User: The target is a bacterial DUF4242 domain-containing protein, or possibly one domain of it, with this sequence: MPRYLIERTFPDGLNLPMNDIGATALGGIIMRNAEKGVTWVQSFVSPDKSKSFCIYDSPSPEAIRSTAQKNSLPVDKITEVRVLDPYFYR

The starting design is a 66-residue minibinder: SKGLSEEDRQFLLDNFNEFTQEMLPLLRRLIRSGGPSERERRIVERNIRRAEEADPEIYRWLQEDD

Folding the sequences together gives this model.
């Protein structure tokens, strides 16, 4: 399964609280991703919450853009990546 | 050669908050409480497992909880 890095910018800041409300929203995002075969792996968020980098496994960039639209998430750039961390290889 | 190198990952860790480690315990608690449907629970659990297999160091501290 190919892996992608997704850059996102939130002009008004990412509003995903670290509580049960945010977890419910993330669960919905995971559900919609799964409909297109997209798996959330890891996310990094800037301290001011204006920017994120997400790592997904996906069959294609089109699947990522389709789920982002359904989840109302911005997409600045999608880059296919391979993780060169020894823990991910053999 | 195009990939997420160890240096790129370290840059993200140094300058960004790693969101996944904070949210996963909340997700696990949500699905344990029986709030979502059984279908949603299975899908979320499968996603967590696949993410853990891709980066087992992220999930190591989640499993040391007694």
């Amino acid at each position: 399964m190919p892996r992608y890095l997704i850059e996102r910018t939130f002009p008004d800041g990412l509003n995903l609280p670290m509580n049960d409300i945010g977890a419910t929203a993330l669960g919905g995002i995971i559900m919609r991703n799964a409909e297109k075969g997209v798996t959330w792996v890891q996310s990094f968020v800037s301290p001011d919450k204006s920017k994120s980098f997400c790592i997904y496994d996906s069959p294609s960039p089109e699947a990522i853009r389709s789920t982002a639209q359904k989840n109302s998430l911005p997409v600045d750039k999608i880059t296919e990546v391979r993780v060169l961390d020894p823990y991910f290889y053999r | 050669s195009k990939g997420l190198s160890e240096e790129d990952r370290q840059f993200l860790l140094d300058n960004f908050n790693e969101f996944t480690q904070e949210m996963l315990p909340l997700l696990r608690r949500l699905i344990r409480s029986g709030g979502p449907s059984e279908r949603e629970r299975r899908i979320v659990e499968r996603n967590i497992r696949r993410a853990e297999e891709a980066d087992p160091e992220i999930y190591r501290w989640l499993q040391e909880d007694d």

Where does it sit?

Reply: The binder's first helix lies along the target's strand from Trp40 to Val45, near Phe53, and reaches the target helix bearing Ala23, Leu26 and Ile30. The binder's second helix meets the target's Met31, Thr39 and Val41. Every structure and binding effect described here is computed, not measured.

User: What happens when the binder's Leu4 goes to Pro? It sits in the opening loop, grazing the target's Ile55, Val81, Arg82 and Leu84.

Reply: The variant is predicted to bind far more weakly, and it cannot be placed reliably on the target. Such light contacts hardly explain that, though proline may restrict the loop's backbone. The starting design remains the running best.

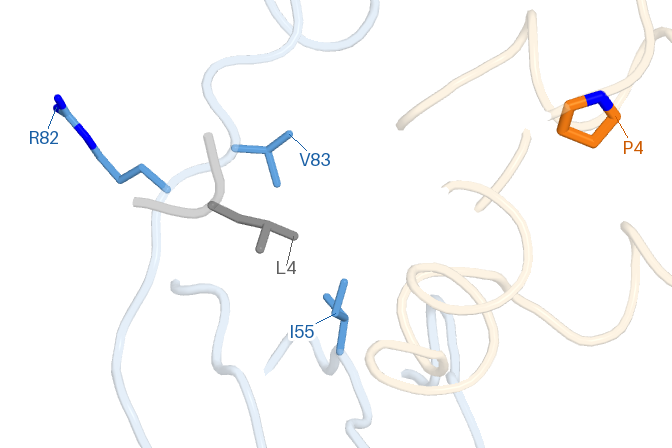
Leu4 to Pro, overlaid on the earlier pose near the target's Ile55, Arg82 and Val83, with the old side chain gray, the new one orange and target residues blue. Only one of the repeated predictions is pictured each time, with dashes for its possible hydrogen bonds; the text follows the consensus of the predictions, so the two can differ.

User: And Phe19 to Met, in the first helix? Phe19 touches the target's Leu16, Met18, Trp40 and Val45, and its backbone hydrogen-bonds to the target's Ser43.

Reply: That is a large predicted loss, with no dependable placement, so it is dropped. Flexible methionine probably cannot replace a broad, rigid ring against this hydrophobic patch.

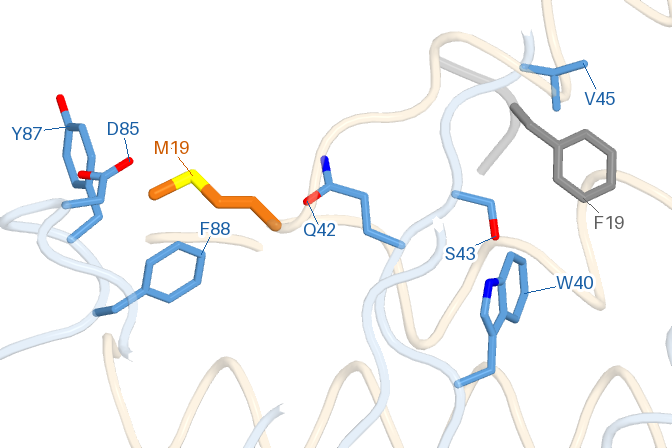
Phe19 to Met, overlaid on the earlier pose by the target's Trp40, Gln42, Ser43 and Val45.

User: In the second helix, Val44 rests against the target's Ile30. What about Val44 to Ala?

Reply: This is predicted to boost binding, and it becomes the running best. Ala44 only brushes the target's Met31, but the binder shifts, bringing its Asp8 against the target's Phe53 and its Phe11 against Ser46. The smaller, helix-friendly side chain may let it settle differently.

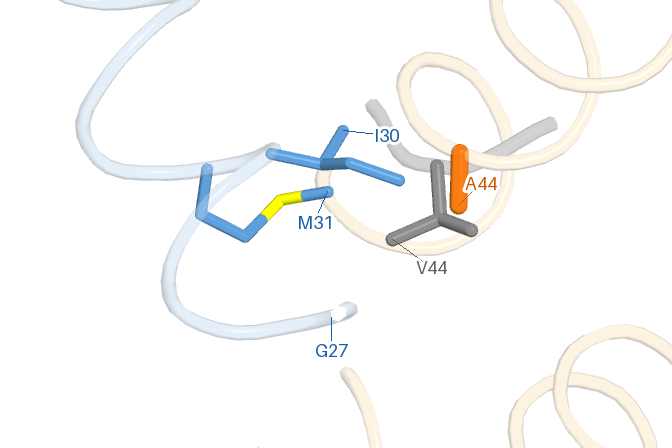
Val44 to Ala, beside the target's Gly27, Ile30 and Met31.

User: How does Leu30 to Tyr fare? Leu30, late in the first helix, touches the target's Thr24.

Reply: The variant is predicted to bind more tightly and is carried forward. Tyr30 keeps that contact and also covers the target's Gly27. Glycine has no side chain, so it plausibly leaves room for a ring to lie against the helix.

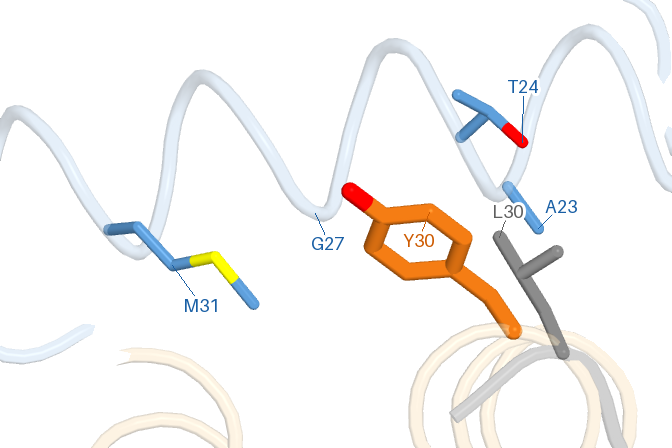
Leu30 to Tyr, with the target's Ala23, Thr24, Gly27 and Met31.

User: What about Leu12 to Met with Arg50 to Tyr? Leu12, in the first helix, meets the target's Leu5, Phe44 and Phe53. Arg50, in the second, touches the target's Thr39 and forms a salt bridge with Asp57, close to Arg3.

Reply: The pair gives a predicted gain and joins the running best. Met12 keeps the same partners, while Tyr50 lies against the target's Thr39 and Val41. Removing a positive charge beside the target's Arg3 may outweigh the lost salt bridge, but neither mutation can be credited alone.

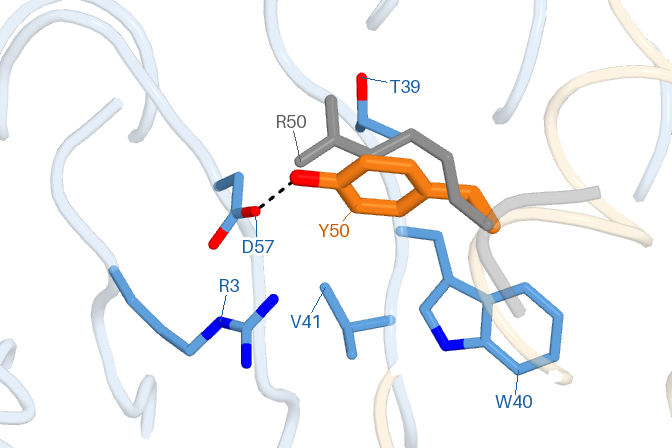
Arg50 to Tyr, among the target's Arg3, Thr39, Trp40, Val41 and Asp57.

User: Asn47, in the second helix, touches the target's Ile30 and Trp40 and hydrogen-bonds to the Trp40 backbone. What does Asn47 to Ile do?

Reply: It is predicted to diminish binding sharply and is rejected. Ile47 still touches the target's Trp40, but the hydrogen bond disappears and the binder moves. That bond probably fixes its position, and a hydrocarbon side chain cannot supply it.

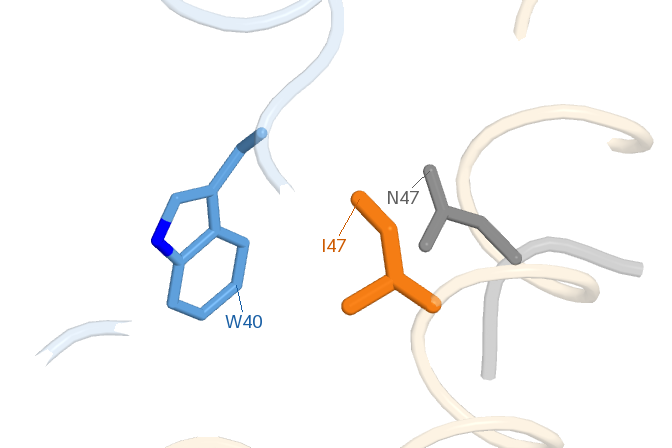
Asn47 to Ile at the target's Trp40, with the old binder overlaid on the new pose.

User: And Leu62 to Ala? Leu62, late in the second helix, just reaches the target's Phe44.

Reply: The variant is predicted to bind more weakly, so Leu62 stays. In a shifted pose, Ala62 skims the target's Arg82 and Val83, and the binder's Asp8 loses its salt bridge to the target's Lys51. Leucine's bulk may help hold the binder's helices in place.

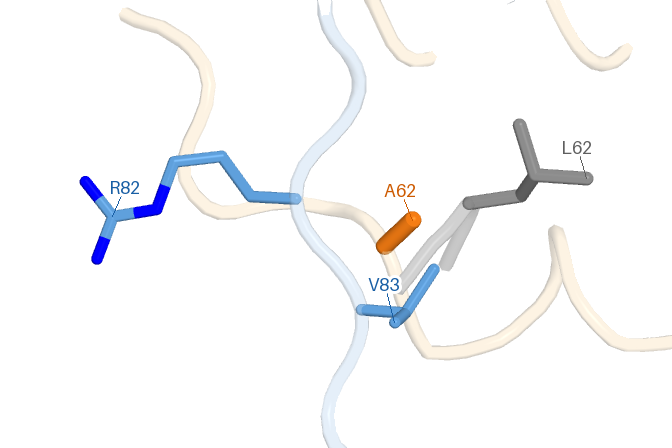
Leu62 to Ala near the target's Arg82 and Val83, with the old binder overlaid on the new pose.

User: Suppose Lys2 to Ile comes with Tyr30 to Trp. Lys2, in the opening loop, grazes the target's Thr79, while Tyr30 lies on the target's Ala23 and Gly27.

Reply: Together they are predicted to be very harmful, and neither is kept. Ile2 contacts the target's Thr79 and Val81, and Trp30 adds Met31, but the binder's Gly3 and Asn17 lose hydrogen bonds to the target. Tryptophan may be too bulky, or isoleucine may disturb the loop.

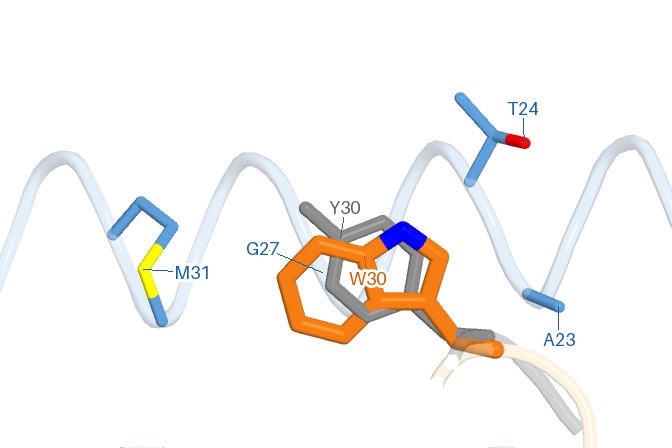
Tyr30 to Trp, facing the target's Ala23, Thr24, Gly27 and Met31.

User: What of Arg29 to Leu, in the first helix? Arg29 touches the target's Asn19 and Ala23 and pairs with its Asp20.

Reply: A predicted loss follows, so Arg29 remains. Leu29 keeps the contacts with the target's Asn19 and Ala23 but cannot form the salt bridge, which suggests that the charge matters here.

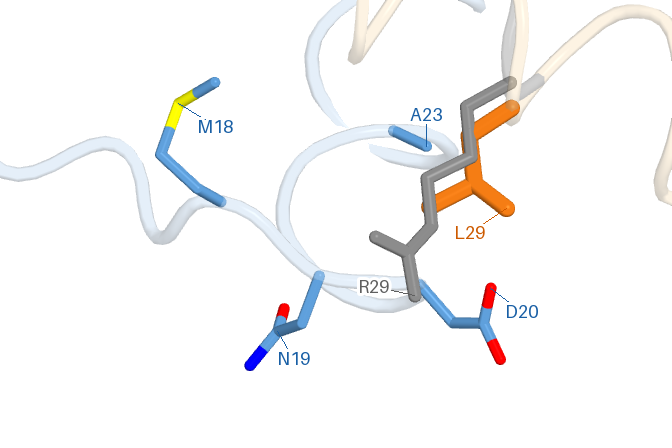
Arg29 to Leu, by the target's Met18, Asn19, Asp20 and Ala23.

User: How about Phe19 to Met with Gly34 to Leu? Phe19 now touches the target's Ser43 and Val45, and Gly34, between the helices, has no lasting target contact.

Reply: This variant is predicted to bind much more weakly and is discarded, its position on the target uncertain. Met19 alone gave a similar result earlier, so it may suffice as the cause. The effect of Leu34 cannot be separated.

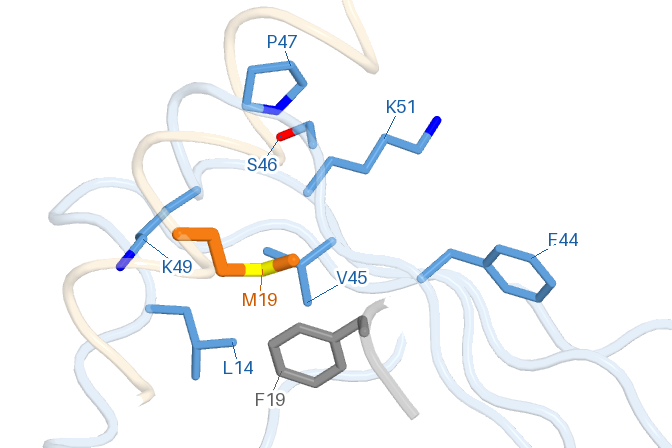
Phe19 to Met, overlaid on the earlier pose near the target's Phe44, Val45, Ser46 and Lys49.

User: Take Asp8 to Thr, Ala54 to Glu, Asp55 to Met and Glu57 to Val. Asp8, in the first helix, touches the target's Phe53 and pairs with Lys51, close to Glu7. In the second helix, Ala54 and Asp55 make no steady target contact, and Glu57 grazes the target's Arg3 and Val83.

Reply: The set is predicted to be helpful and becomes the running best. Thr8 stays against the target's Phe53, shedding both the salt bridge and the repulsion from Glu7. Glu54 pairs with the target's Arg3 and touches Val41, Met55 brushes its Gln42, and Val57 meets its Asp85. Better charge matching is a plausible reason, though no single mutation is isolated.

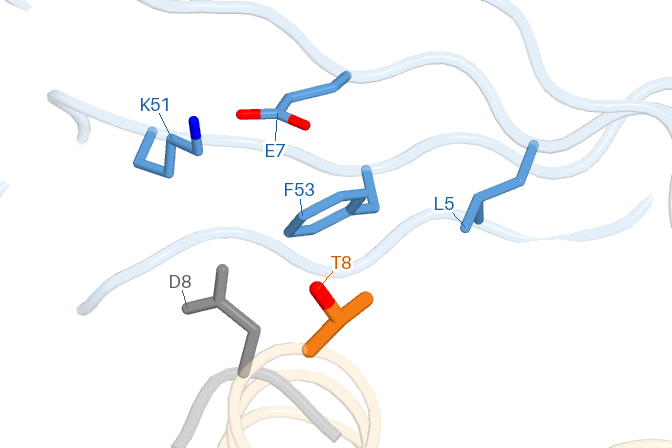
Asp8 to Thr, with the target's Leu5, Glu7, Lys51 and Phe53.

User: Arg60, in the second helix, pairs with the target's Asp85 and touches Pro86. What about Arg60 to Leu?

Reply: It is predicted to be harmless but no improvement, so the running best stands. Leu60 keeps the contact with the target's Pro86 and loses the salt bridge. That pairing seems dispensable, perhaps because water competes for it at the interface's edge.

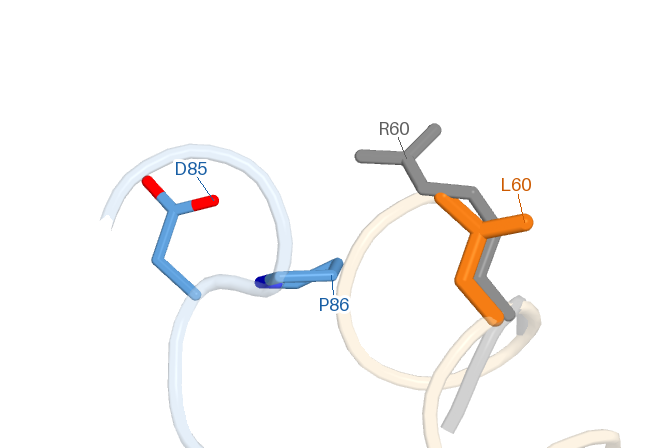
Arg60 to Leu, next to the target's Asp85 and Pro86.

User: And Asn15 to Leu with Val57 to Arg? Asn15, in the first helix, touches the target's Val45, and Val57 touches its Asp85.

Reply: The predicted loss is large, and both are dropped. Leu15 meets the target's Pro47 instead, and Arg57 finds no stable partner. The binder's Phe11 loses the target's Phe44 and Lys51, and its Phe19 loses Trp40. The first helix may be less well seated, but either mutation could be responsible.

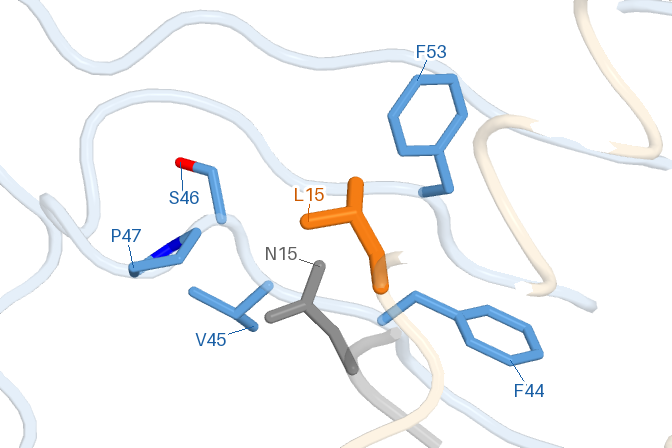
Asn15 to Leu, near the target's Phe44, Val45, Ser46, Pro47 and Phe53.

User: What does Met12 to Ile do? Met12 contacts the target's Leu5, Phe44 and Ile55.

Reply: Predicted binding is about the same, and Met12 is retained. Ile12 reaches the target's Leu5 and Phe44 but not Ile55. This patch appears to accept various medium-sized hydrophobic side chains.

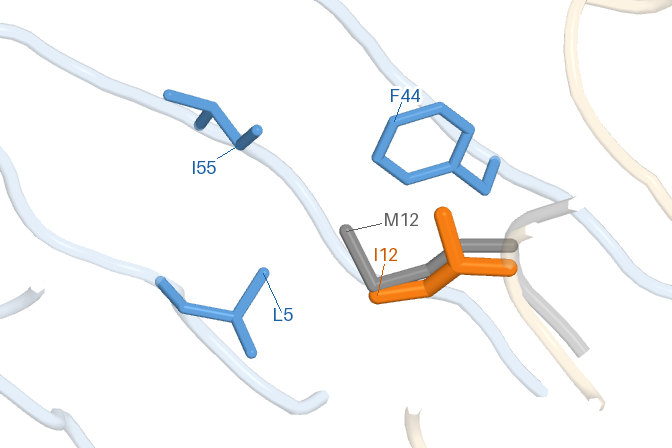
Met12 to Ile, against the target's Leu5, Phe44 and Ile55.

User: The binder's Leu26, in the first helix, nestles among the target's Leu16, Met18, Gly22, Ala23 and Leu26. How does Leu26 to Asn fare?

Reply: It is predicted to diminish binding and is set aside. Asn26 only skims the target's Met18, Asn19 and Ala23. A shorter, polar side chain probably leaves this oily pocket poorly filled.

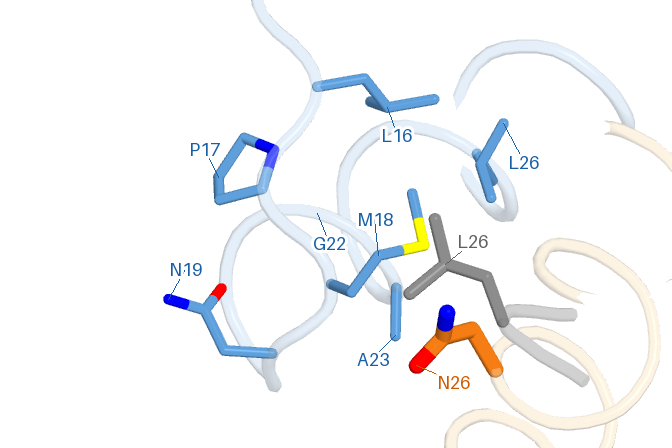
Leu26 to Asn, amid the target's Leu16, Met18, Gly22, Ala23 and Leu26.

User: What about Val57 to Phe, where Val57 touches the target's Asp85?

Reply: The predicted effect is neutral, so Val57 stays. Phe57 meets the target's Pro86 instead, and the binder's Trp61 gains contact with the target's Arg82. There seems to be room for a ring, but little reward.

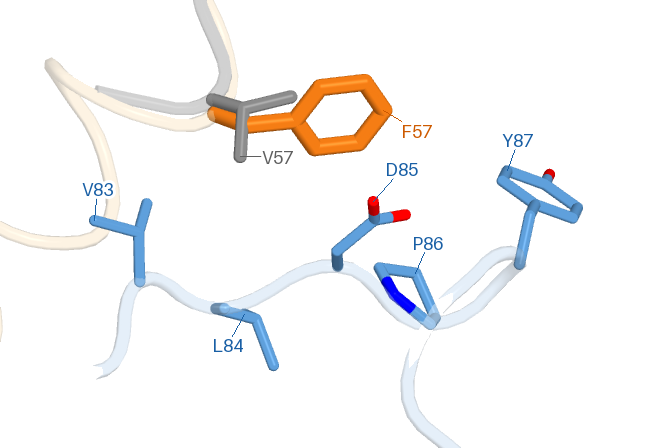
Val57 to Phe, alongside the target's Val83, Leu84, Asp85, Pro86 and Tyr87.

User: Consider Leu4 to Val, Phe16 to Ala, Glu18 to Ile and Phe19 to Tyr. Leu4 grazes the target's Leu5. In the first helix, Phe16 touches the target's Gln42 and Phe44, Glu18 touches its Val45 and pairs with Lys49, and Phe19 meets its Trp40 and Gln42.

Reply: Predicted binding hardly changes, and the set is not adopted. On the target, Val4 brushes Leu5 and Val81, Ala16 keeps Phe44, Ile18 touches Val45 and Lys49 without a salt bridge, and Tyr19 adds Ser43. Tyrosine may be tolerated because it preserves the ring, although gains and losses could be cancelling.

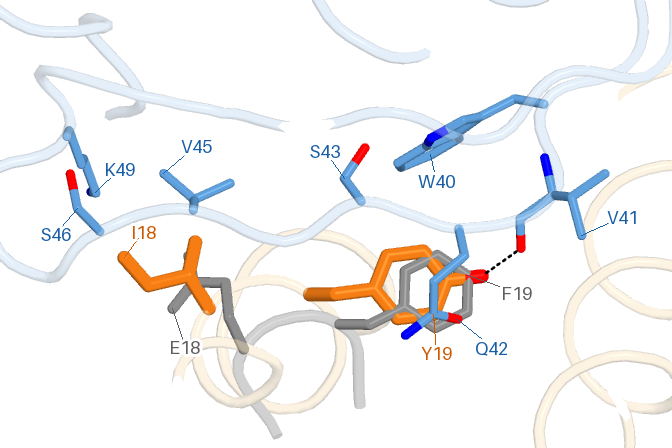
Phe19 to Tyr and Glu18 to Ile, along the target's Trp40 to Ser46 and Lys49.

User: Which design is best overall?

Reply: It carries Asp8 to Thr, Leu12 to Met, Leu30 to Tyr, Val44 to Ala, Arg50 to Tyr, Ala54 to Glu, Asp55 to Met and Glu57 to Val. It is predicted to bind far more tightly than the start, with a confidently modelled interface.

Its sequence is: SKGLSEETRQFMLDNFNEFTQEMLPLLRRYIRSGGPSERERRIAERNIRYAEEEMPVIYRWLQEDD

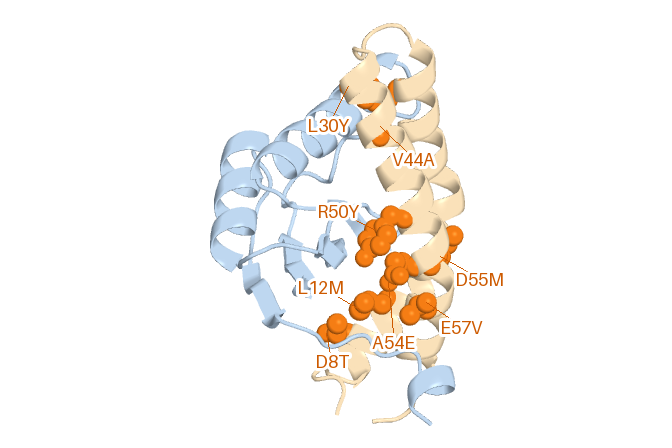
The final complex, with the target pale blue, the binder pale orange and side chains that differ from the start as orange spheres.

User: What does this target want from a binder?

Reply: The predictions favor hydrophobic cover anchored by specific polar contacts. That means an aromatic ring at binder position 19 by the target's Trp40, a medium hydrophobic residue at 12 by its Phe44, and leucine at 26 by its Leu16 and Met18. They also favor tyrosine at 30 over the target's Gly27, small alanine at 44, and leucine at 62.

Among polar contacts, they favor the binder's Asn47 bonding to the target's Trp40 backbone and its Arg29 pairing with the target's Asp20. The binder's Tyr50 and Glu54 appear to suit the target's Arg3, though each arrived with other mutations. Binder positions 57 and 60 allow some variation.

The predictions argue against proline at 4, methionine at 19, a short polar residue at 26, trimming 62 to alanine, and hydrophobic replacements at 29 or 47. Ile2 with Trp30, and Leu15 with Arg57, are disfavored as pairs.